# Side-chain replacements in a minibinder against an AlpA family phage regulatory protein

The target was an AlpA family phage regulatory protein from Bacillaceae, or possibly one domain of it.

Target sequence: MEGGEVMAKLGYARASTGKQTLDKQISFLTESGCYKIFTDIQNNTEKEGLKAMLEYAREGDIVIVYKLDRLAKSIQDLHRITNELKEREIDLISLTQNIDTSAERGGMVFHMIEVCAEFERELIVERIKAGIENAREKGVKLGRKEANRLLKEKAYELYRSGEYTMKEITQATGLARATIYRYIEQKKSIE

Starting binder sequence: MSEKAKKGIKKLRKYKKERKEIYSKAIKEYEELGEYEEAKAARKEMEETLNVLQYAIDELKKQS

Predicted structure:
């Protein structure tokens, strides 16, 4: 750092597991002249390093990351973080994606969103697919339970009519005799 | 409007269309499964994503 009023370059590195991947990011950030490097290694969603970096950063500083997906995992998160940085007059550099908010004006917002949109898509698709699969498993169980309840109600109606034998009711509904008797007993206890 | 801005807007509109298709399909499937709270959450997420993409389009139009 040379004399006078000087901006600080602040690095941020994040890895989910591999320490070697984190070390590579730190090497690139150090070579970029980062004064201080904040890190996160996580099995959870905590971002203590990111929070500390944002608290440490001052107007005129530069935040440097290796790739944008170290900083944000969605377009919404990216928008929120970059707006905060912009409001605080803190610049952002991504070493591998030709992103430098100090060097370009209006086009840089588009470029950052473009980059983020490309990596976010796979994450969105995977998350939605998992959510739909969970809902289908729950829906199959609920649909099957509802169908059984409707057949039990039909069996109870036939029983109450007094017009059908239990054999006829089991044939009409497909329910086992024991199941029908259990349901009838339940209905009587609720009356 | 510059050719760079026109290309950027075209890409952003493509991303909007793609996101709308992904979320609309998910919303429909959740509704068919009776998971209305999940459908509502997916719709909210879609709207927020589309709003950010539209913001970027509007910013490019201002610079042209």
């Amino acid at each position: 750092m040379e004399g006078g009023e000087v901006m600080a370059k602040l690095g941020y590195a994040r890895a989910s597991t591999g320490k070697q991947t984190l070390d590579k990011q730190i090497s690139f950030l150090t070579e970029s002249g980062c004064y201080k490097i904040f890190t996160d290694i996580q099995n959870n969603t905590e971002k203590e390093g990111l929070k500390a970096m944002l608290e440490y950063a001052r107007e005129g500083d530069i935040v440097i990351v290796y790739k944008l997906d170290r900083l944000a995992k969605s377009i919404q998160d990216l928008h929120r973080i970059t707006n905060e940085l912009k409001e605080r007059e803190i610049d952002l550099i991504s070493l591998t994606q030709n992103i430098d908010t100090s060097a370009e004006r209006g086009g840089m917002v588009f470029h950052m969103i473009e980059v983020c949109a490309e990596f976010e898509r796979e994450l969105i698709v995977e998350r939605i697919k998992a959510g739909i699969e969970n809902a289908r498993e729950k829906g199959v169980k609920l649909g099957r339970k509802e169908a059984n309840r409707l057949l039990k109600e039909k069996a109870y109606e036939l029983y109450r009519s007094g017009e059908y034998t239990m054999k006829e009711i089991t044939q009409a509904t497909g329910l086992a005799r024991a199941t029908i008797y259990r349901y009838i007993e339940q209905k009587k206890s609720i009356e | 409007m510059s050719e760079k801005a026109k290309k950027g807007i075209k890409k952003l509109r493509k991303y909007k269309k793609e996101r709308k298709e992904i979320y609309s399909k998910a919303i429909k499937e959740y509704e068919e499964l009776g998971e209305y709270e999940e459908a509502k959450a997916a719709r909210k997420e879609m709207e927020e994503t589309l709003n950010v993409l539209q913001y970027a389009i509007d910013e490019l139009k201002k610079q042209s």

All structures and changes in binding described here were predicted by computation, and none was confirmed by measurement.

## 1. Leu12 and Tyr55

The first variant changed Leu12 to Ile in the binder's first helix and Tyr55 to Trp in its second. Leu12 had rested against the target's Phe110, and Tyr55 against its His79.

The pair was predicted to be helpful and became the running best. Ile12 stayed on Phe110, while Trp55 kept His79 and also reached the target's Val109. The larger ring may have buried more nonpolar surface, although neither replacement was tried alone.

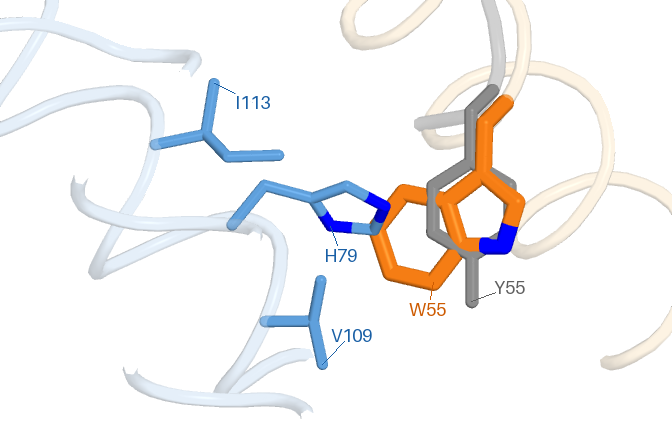
Tyr55 to Trp beside the target's His79, Val109 and Ile113, with the old side chain gray, the new one orange and target residues blue. Dashes in these pictures mark polar contacts in a single prediction; the text follows the consensus of the predictions, so the two can differ.

## 2. Glu29 and Leu53

Next, the binder's Glu29 was changed to Thr and Leu53 to Val. Glu29, in the first helix, had lain against the target's Ile132 and formed a salt bridge with Arg136; Leu53, in the second, had touched the target's Ile75.

This variant was predicted to be very harmful. The binder adopted a different pose, with Thr29 making no lasting contact and Val53 meeting the target's Met112 and Cys116. Either of the shorter, branched side chains might have undermined the original fit.

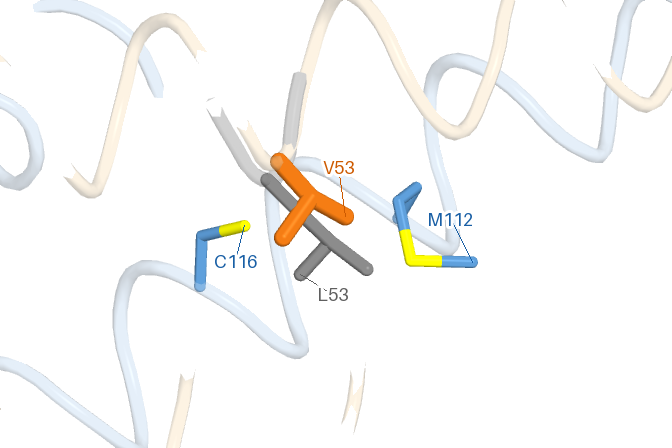
Leu53 to Val in superimposed designs, with the target's Met112 and Cys116.

## 3. Glu18

In the running best, Glu18 of the binder's first helix only grazed the target's Arg121. It was changed to Asp.

The replacement was predicted to be helpful and was carried forward. Asp18 sat against Arg121 and formed a salt bridge with it, suggesting that the shorter side chain held the same charge in a better position.

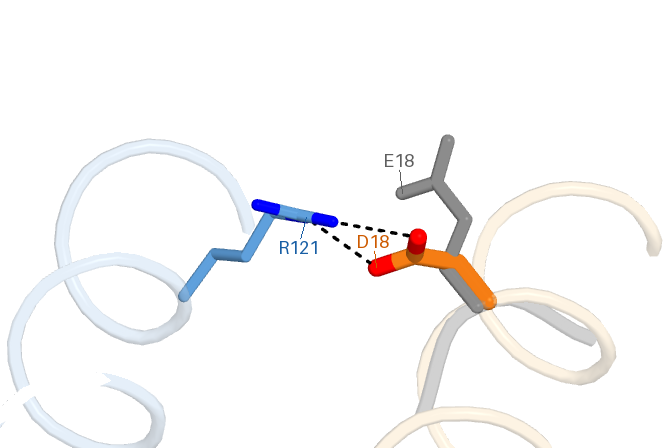
Glu18 to Asp beside the target's Arg121.

## 4. Tyr23, Glu45 and Glu48

This variant combined Tyr23 to Phe, Glu45 to Thr and Glu48 to Gln. Tyr23 had covered the target's Ile124 and Ile128. On the binder's second helix, Glu45 had formed a salt bridge with the target's Arg127, and Glu48 a hydrogen bond with its Gln76.

Together they were predicted to be strongly harmful. In a new pose, Phe23 had no stable partner, Thr45 touched the target's Met108, and Gln48 met its Ile99, Val109 and, through a hydrogen bond, the backbone of Asp100. Losing the Arg127 pairing was one plausible cause, though not an isolated one.

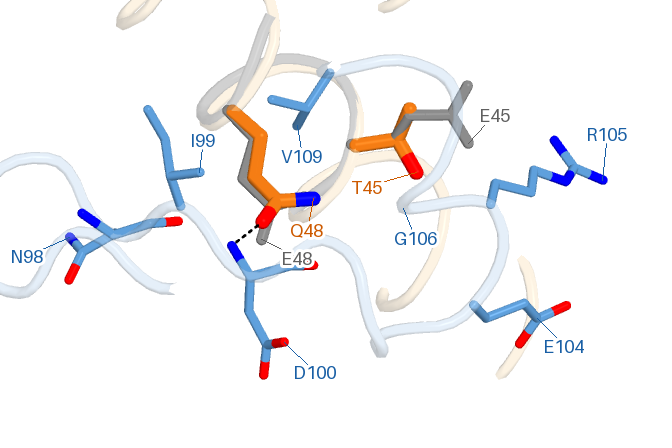
Glu48 to Gln and Glu45 to Thr in superimposed designs, with target residues including Ile99, Asp100 and Val109.

## 5. Glu29

The binder's Glu29, partner of the target's Ile132 and Arg136, was changed to Tyr.

The replacement was predicted to be severely harmful, and no reliable pose emerged. A bulky, neutral ring may have been poorly suited to this site beside an arginine.

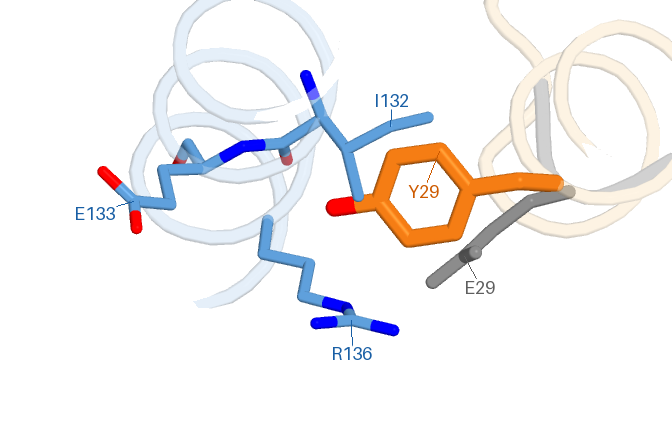
Glu29 to Tyr in superimposed designs, near the target's Ile132, Glu133 and Arg136.

## 6. Leu33

Leu33, at the end of the binder's first helix, had leaned on the target's Arg136. It was changed to Val.

This was predicted to be very harmful. The pose shifted, Val33 touched the target's Ala135 instead, and the binder's Glu29 lost its salt bridge to Arg136. Leucine's longer reach may have helped to seat this end of the helix.

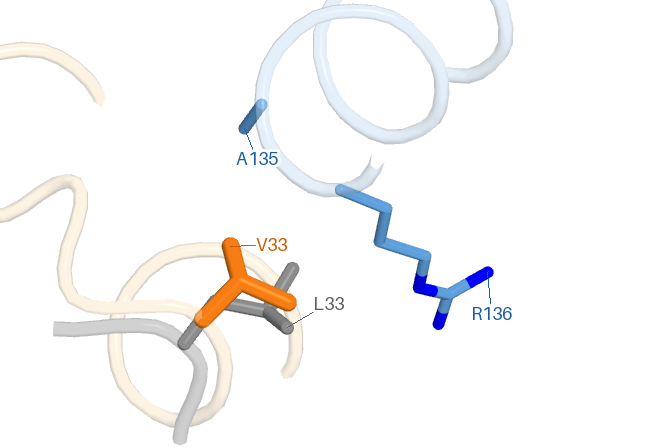
Leu33 to Val in superimposed designs, with the target's Ala135 and Arg136.

## 7. Glu45

Changing the binder's Glu45 to Lys reversed the charge of the residue paired with the target's Arg127.

The reversal was predicted to be highly harmful, leaving the binder's placement uncertain. Lysine could not form the salt bridge and would be expected to repel the arginine.

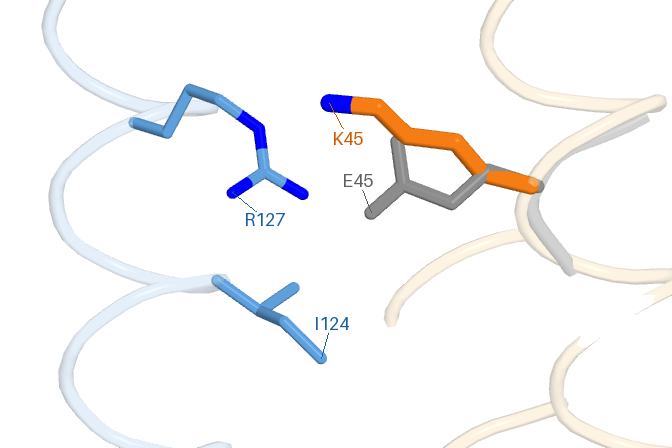
Glu45 to Lys in superimposed designs, near the target's Ile124 and Arg127.

## 8. Glu45

The same partner of the target's Arg127 was then replaced with a nonpolar residue, Glu45 to Ile.

This too was predicted to be very harmful, with no dependable pose. Since isoleucine is uncharged, loss of the acidic group offered a better common explanation than repulsion alone.

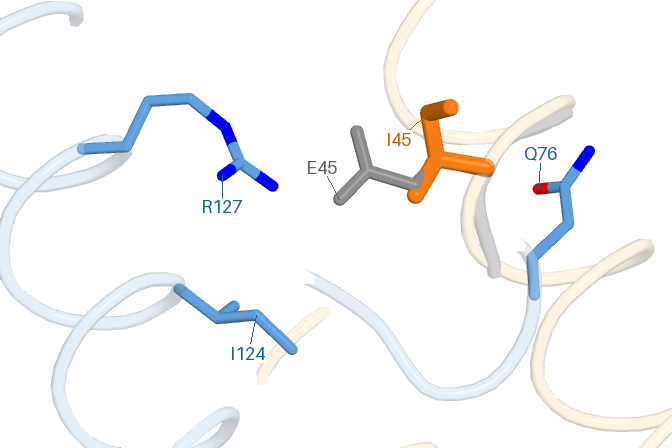
Glu45 to Ile in superimposed designs, near the target's Gln76, Ile124 and Arg127.

## 9. Ala26 and Glu45

The binder's Ala26, which touched the target's Ile128 from the first helix, was changed to Val. Glu45, still paired with the target's Arg127, was changed to Leu.

The combination was predicted to be severely harmful, and the complex could not be modelled with confidence. Removing the acid at position 45 could have sufficed, so the effect of Val26 remained unknown.

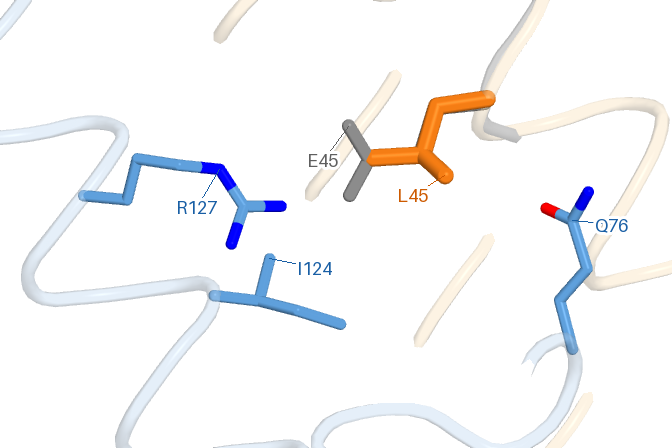
Glu45 to Leu in superimposed designs, near the target's Gln76, Ile124 and Arg127.

## 10. Ile12, Ala26 and Ala42

Here the binder's Ile12 was changed to Asn, Ala26 to Gly and Ala42 to Tyr. Ile12 had touched the target's Phe110 and Ala26 its Ile128, while Ala42, in the second helix, had no consistent target contact.

The set was predicted to be helpful and became the running best. Tyr42 hydrogen-bonded to the target's Arg127 and lay against Ile128. Asn12 merely brushed the target's Ile113, and Gly26 its Ile128 and Ile132. Elsewhere, the binder's Trp55 gained the target's Ile113, and Ala56 and Glu59 gained Phe110. The binder's Lys11 left Phe110, and Glu35 lost a salt bridge to the target's Lys138. Tyrosine's ring and hydroxyl plausibly suited this mixed patch, perhaps with glycine making room, but the contributions were not separated.

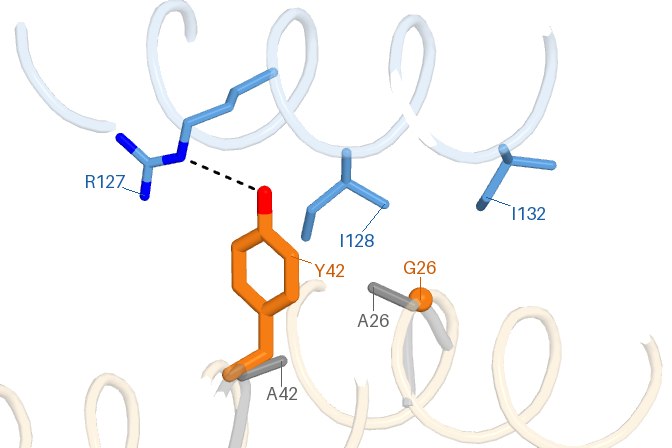
Ala26 to Gly and Ala42 to Tyr in superimposed designs, with the target's Arg127, Ile128 and Ile132.

## 11. Glu48

The binder's Glu48, resting against the target's Gln76, was changed to Gly.

Removing the side chain was predicted to be harmless but brought no clear gain, so the running best stood. Gly48 hardly reached Gln76, implying that this contact contributed little.

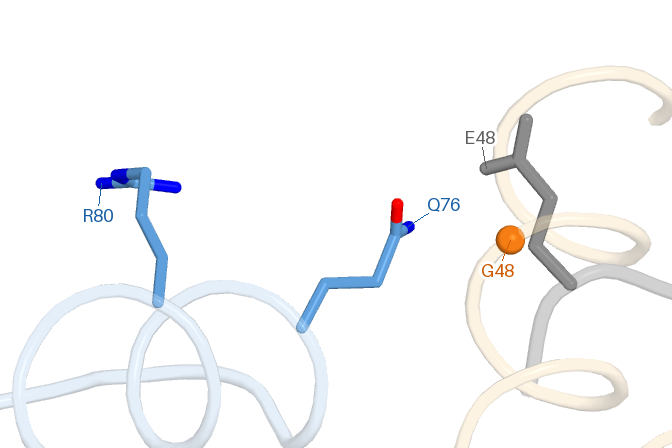
Glu48 to Gly beside the target's Gln76 and Arg80.

## 12. Tyr15

Tyr15, in the binder's first helix, lay across the target's Glu114, Ala117 and Glu118 and hydrogen-bonded to Glu118. It was changed to Phe.

This variant, predicted to be harmless, was about level with the running best and was not adopted. Phe15 kept the packing without the hydrogen bond, so the hydroxyl appeared dispensable.

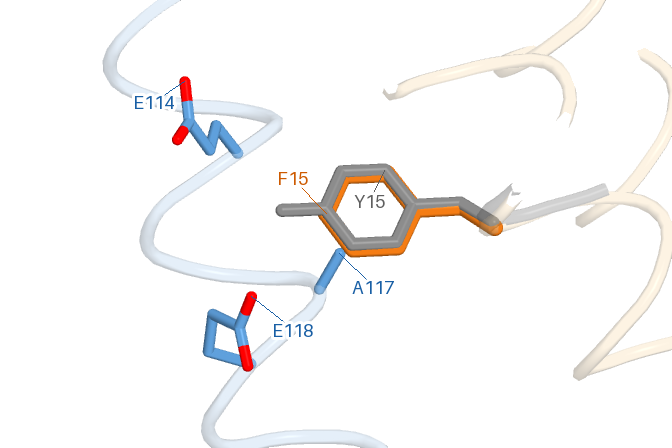
Tyr15 to Phe beside the target's Glu114, Ala117 and Glu118.

## 13. Glu29 and Tyr30

The binder's Glu29 and Tyr30 were each changed to Val. Glu29 had engaged the target's Ile132 and Arg136, and Tyr30 had covered its Gly131 and Ile132.

The pair was predicted to be very harmful and gave no trustworthy pose. Glycine leaves a hollow on a helix surface that a ring can fill and valine probably could not. The lost charge, or valine's low helix propensity, might also have mattered.

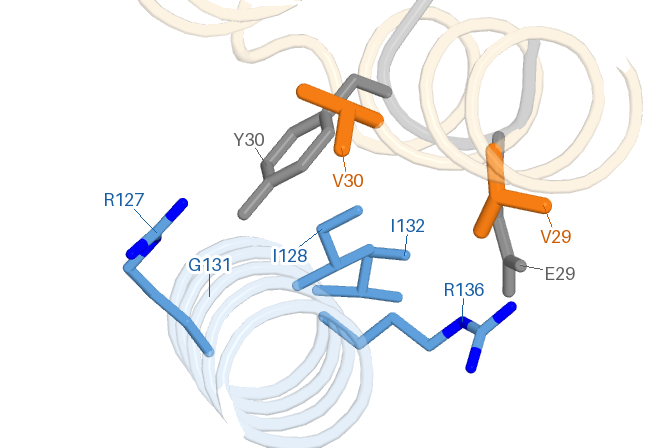
Tyr30 to Val and Glu29 to Val in superimposed designs, with target residues including Gly131, Ile132 and Arg136.

## 14. Ile22 and Glu48

Ile22 to Val shortened a first-helix residue touching the target's Arg121 and Val125. Alongside it, Glu48 to Arg altered the binder's contact with the target's Gln76.

The variant was predicted to be strongly harmful, with no well-defined pose. Since position 48 had tolerated glycine, losing glutamate was an unlikely cause. The added bulk and positive charge of arginine, or looser packing at position 22, were more plausible.

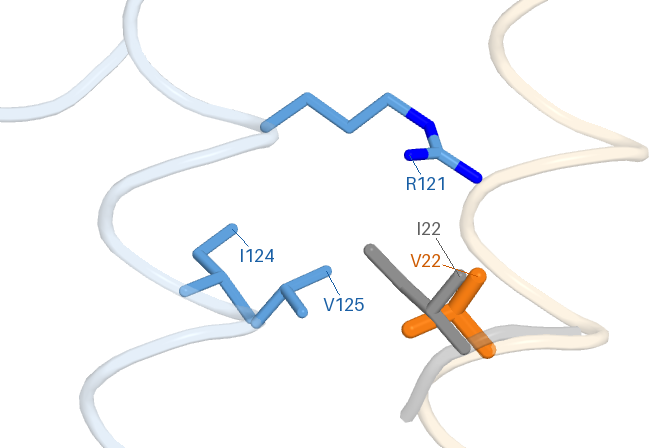
Ile22 to Val in superimposed designs, near the target's Arg121, Ile124 and Val125.

## 15. Glu29, Glu35 and Val52

This variant changed Glu29 to Asp, Glu35 to Asp and Val52 to Trp. Glu29 had contacted the target's Ile132 and Arg136, and Glu35, in the binder's loop, the target's Ala135. Val52 had fitted against the target's Ile75 and His79 from the second helix.

The combination was predicted to be very harmful, and the binder could not be placed reliably. Tryptophan may have crowded the space valine occupied, though either aspartate could have contributed.

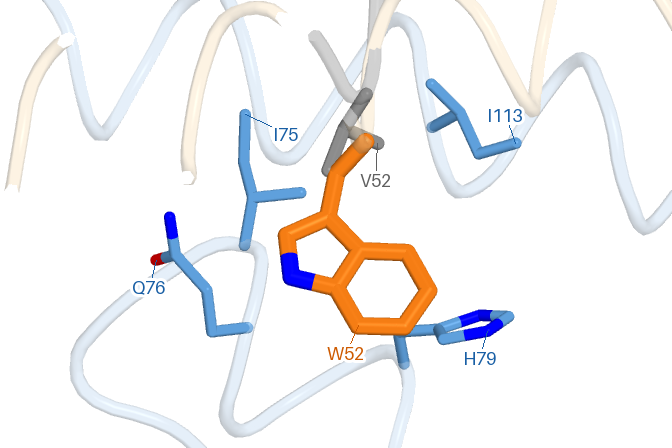
Val52 to Trp beside the target's Ile75, Gln76, His79 and Ile113.

## 16. Glu29

Glu29 to Asp was then made alone, shortening the binder's partner for the target's Ile132 and Arg136.

It was predicted to be harmless, and the running best was retained. Asp29 kept Ile132 but lost the salt bridge, while the binder's Thr49 gained contact with the target's Ile75. The bridge thus seemed dispensable here, although negative charge might still have mattered. The result also pointed to Asp35 or Trp52 as the likelier problem in variant 15.

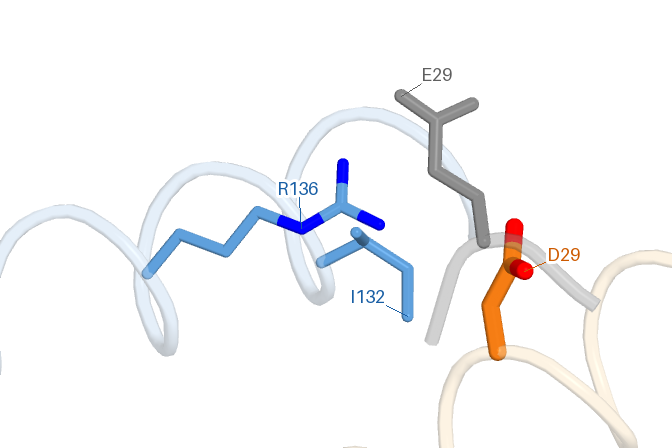
Glu29 to Asp beside the target's Ile132 and Arg136.

## 17. Thr49 and Gln63

In the binder's second helix, Thr49 was changed to Gln and Gln63 to Gly. Thr49 had hydrogen-bonded to the target's Gln76, whereas Gln63 only skimmed its Gly106 and Phe110.

These replacements were predicted to be severely harmful, and no convincing pose was found. The longer Gln49 may have fitted poorly beside Gln76, but an effect of glycine on the helix end could not be excluded.

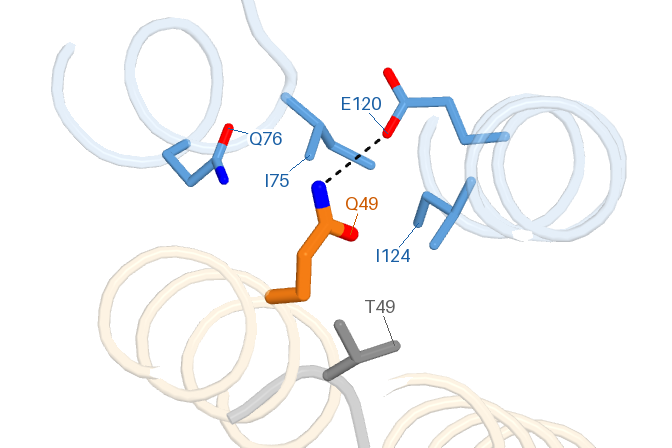
Thr49 to Gln beside the target's Ile75, Gln76, Glu120 and Ile124.

## What the predictions favored

The best design overall was variant 10, which had a confidently modelled interface and was predicted to be a large improvement on the start. Its net replacements were Leu12 to Asn, Glu18 to Asp, Ala26 to Gly, Ala42 to Tyr and Tyr55 to Trp.

Final binder sequence: MSEKAKKGIKKNRKYKKDRKEIYSKGIKEYEELGEYEEAKAYRKEMEETLNVLQWAIDELKKQS

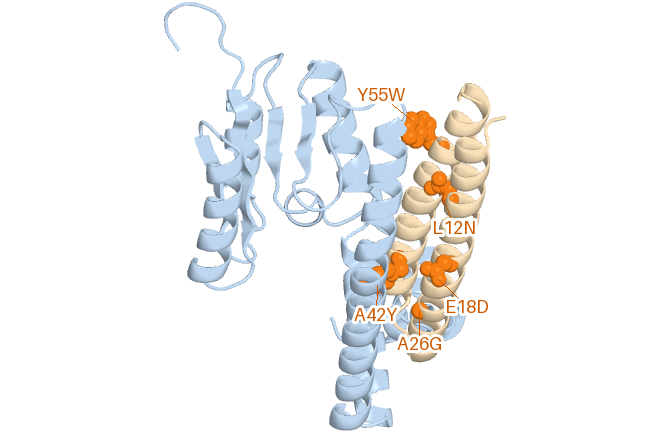
The final complex, with the target pale blue, the binder pale orange and side chains that differ from the start as orange spheres.

The predictions favored acidic binder residues opposite the target's arginines, most clearly Glu45 at Arg127 and Asp18 at Arg121. Binder position 29 accepted either acid. The binder's Lys4, Lys11 and Arg19 paired with the target's Glu104, Glu114 and Glu120, respectively, but were never varied.

Nonpolar and aromatic side chains carried much of the remaining interface. The binder's Ile22, Tyr23, Tyr30 and Tyr42 covered the target helix from Arg121 to Ile132, and Leu33 rested on Arg136. The binder's Val52, Leu53, Trp55, Ala56 and Leu60 covered the target's Ile75, His79, Val109, Phe110 and Ile113, while Thr49 hydrogen-bonded to Gln76. Support for Tyr42 and Trp55 came only from combined replacements. Position 15 accepted Tyr or Phe, and position 48 could do without a side chain.

The predictions argued most directly against removing the acid at binder position 45, placing tyrosine at 29 or shortening Leu33 to Val. Less certainly, because other replacements accompanied them, they disfavored smaller residues at binder positions 22, 30 and 53, arginine at 48, and larger residues at 49 and 52.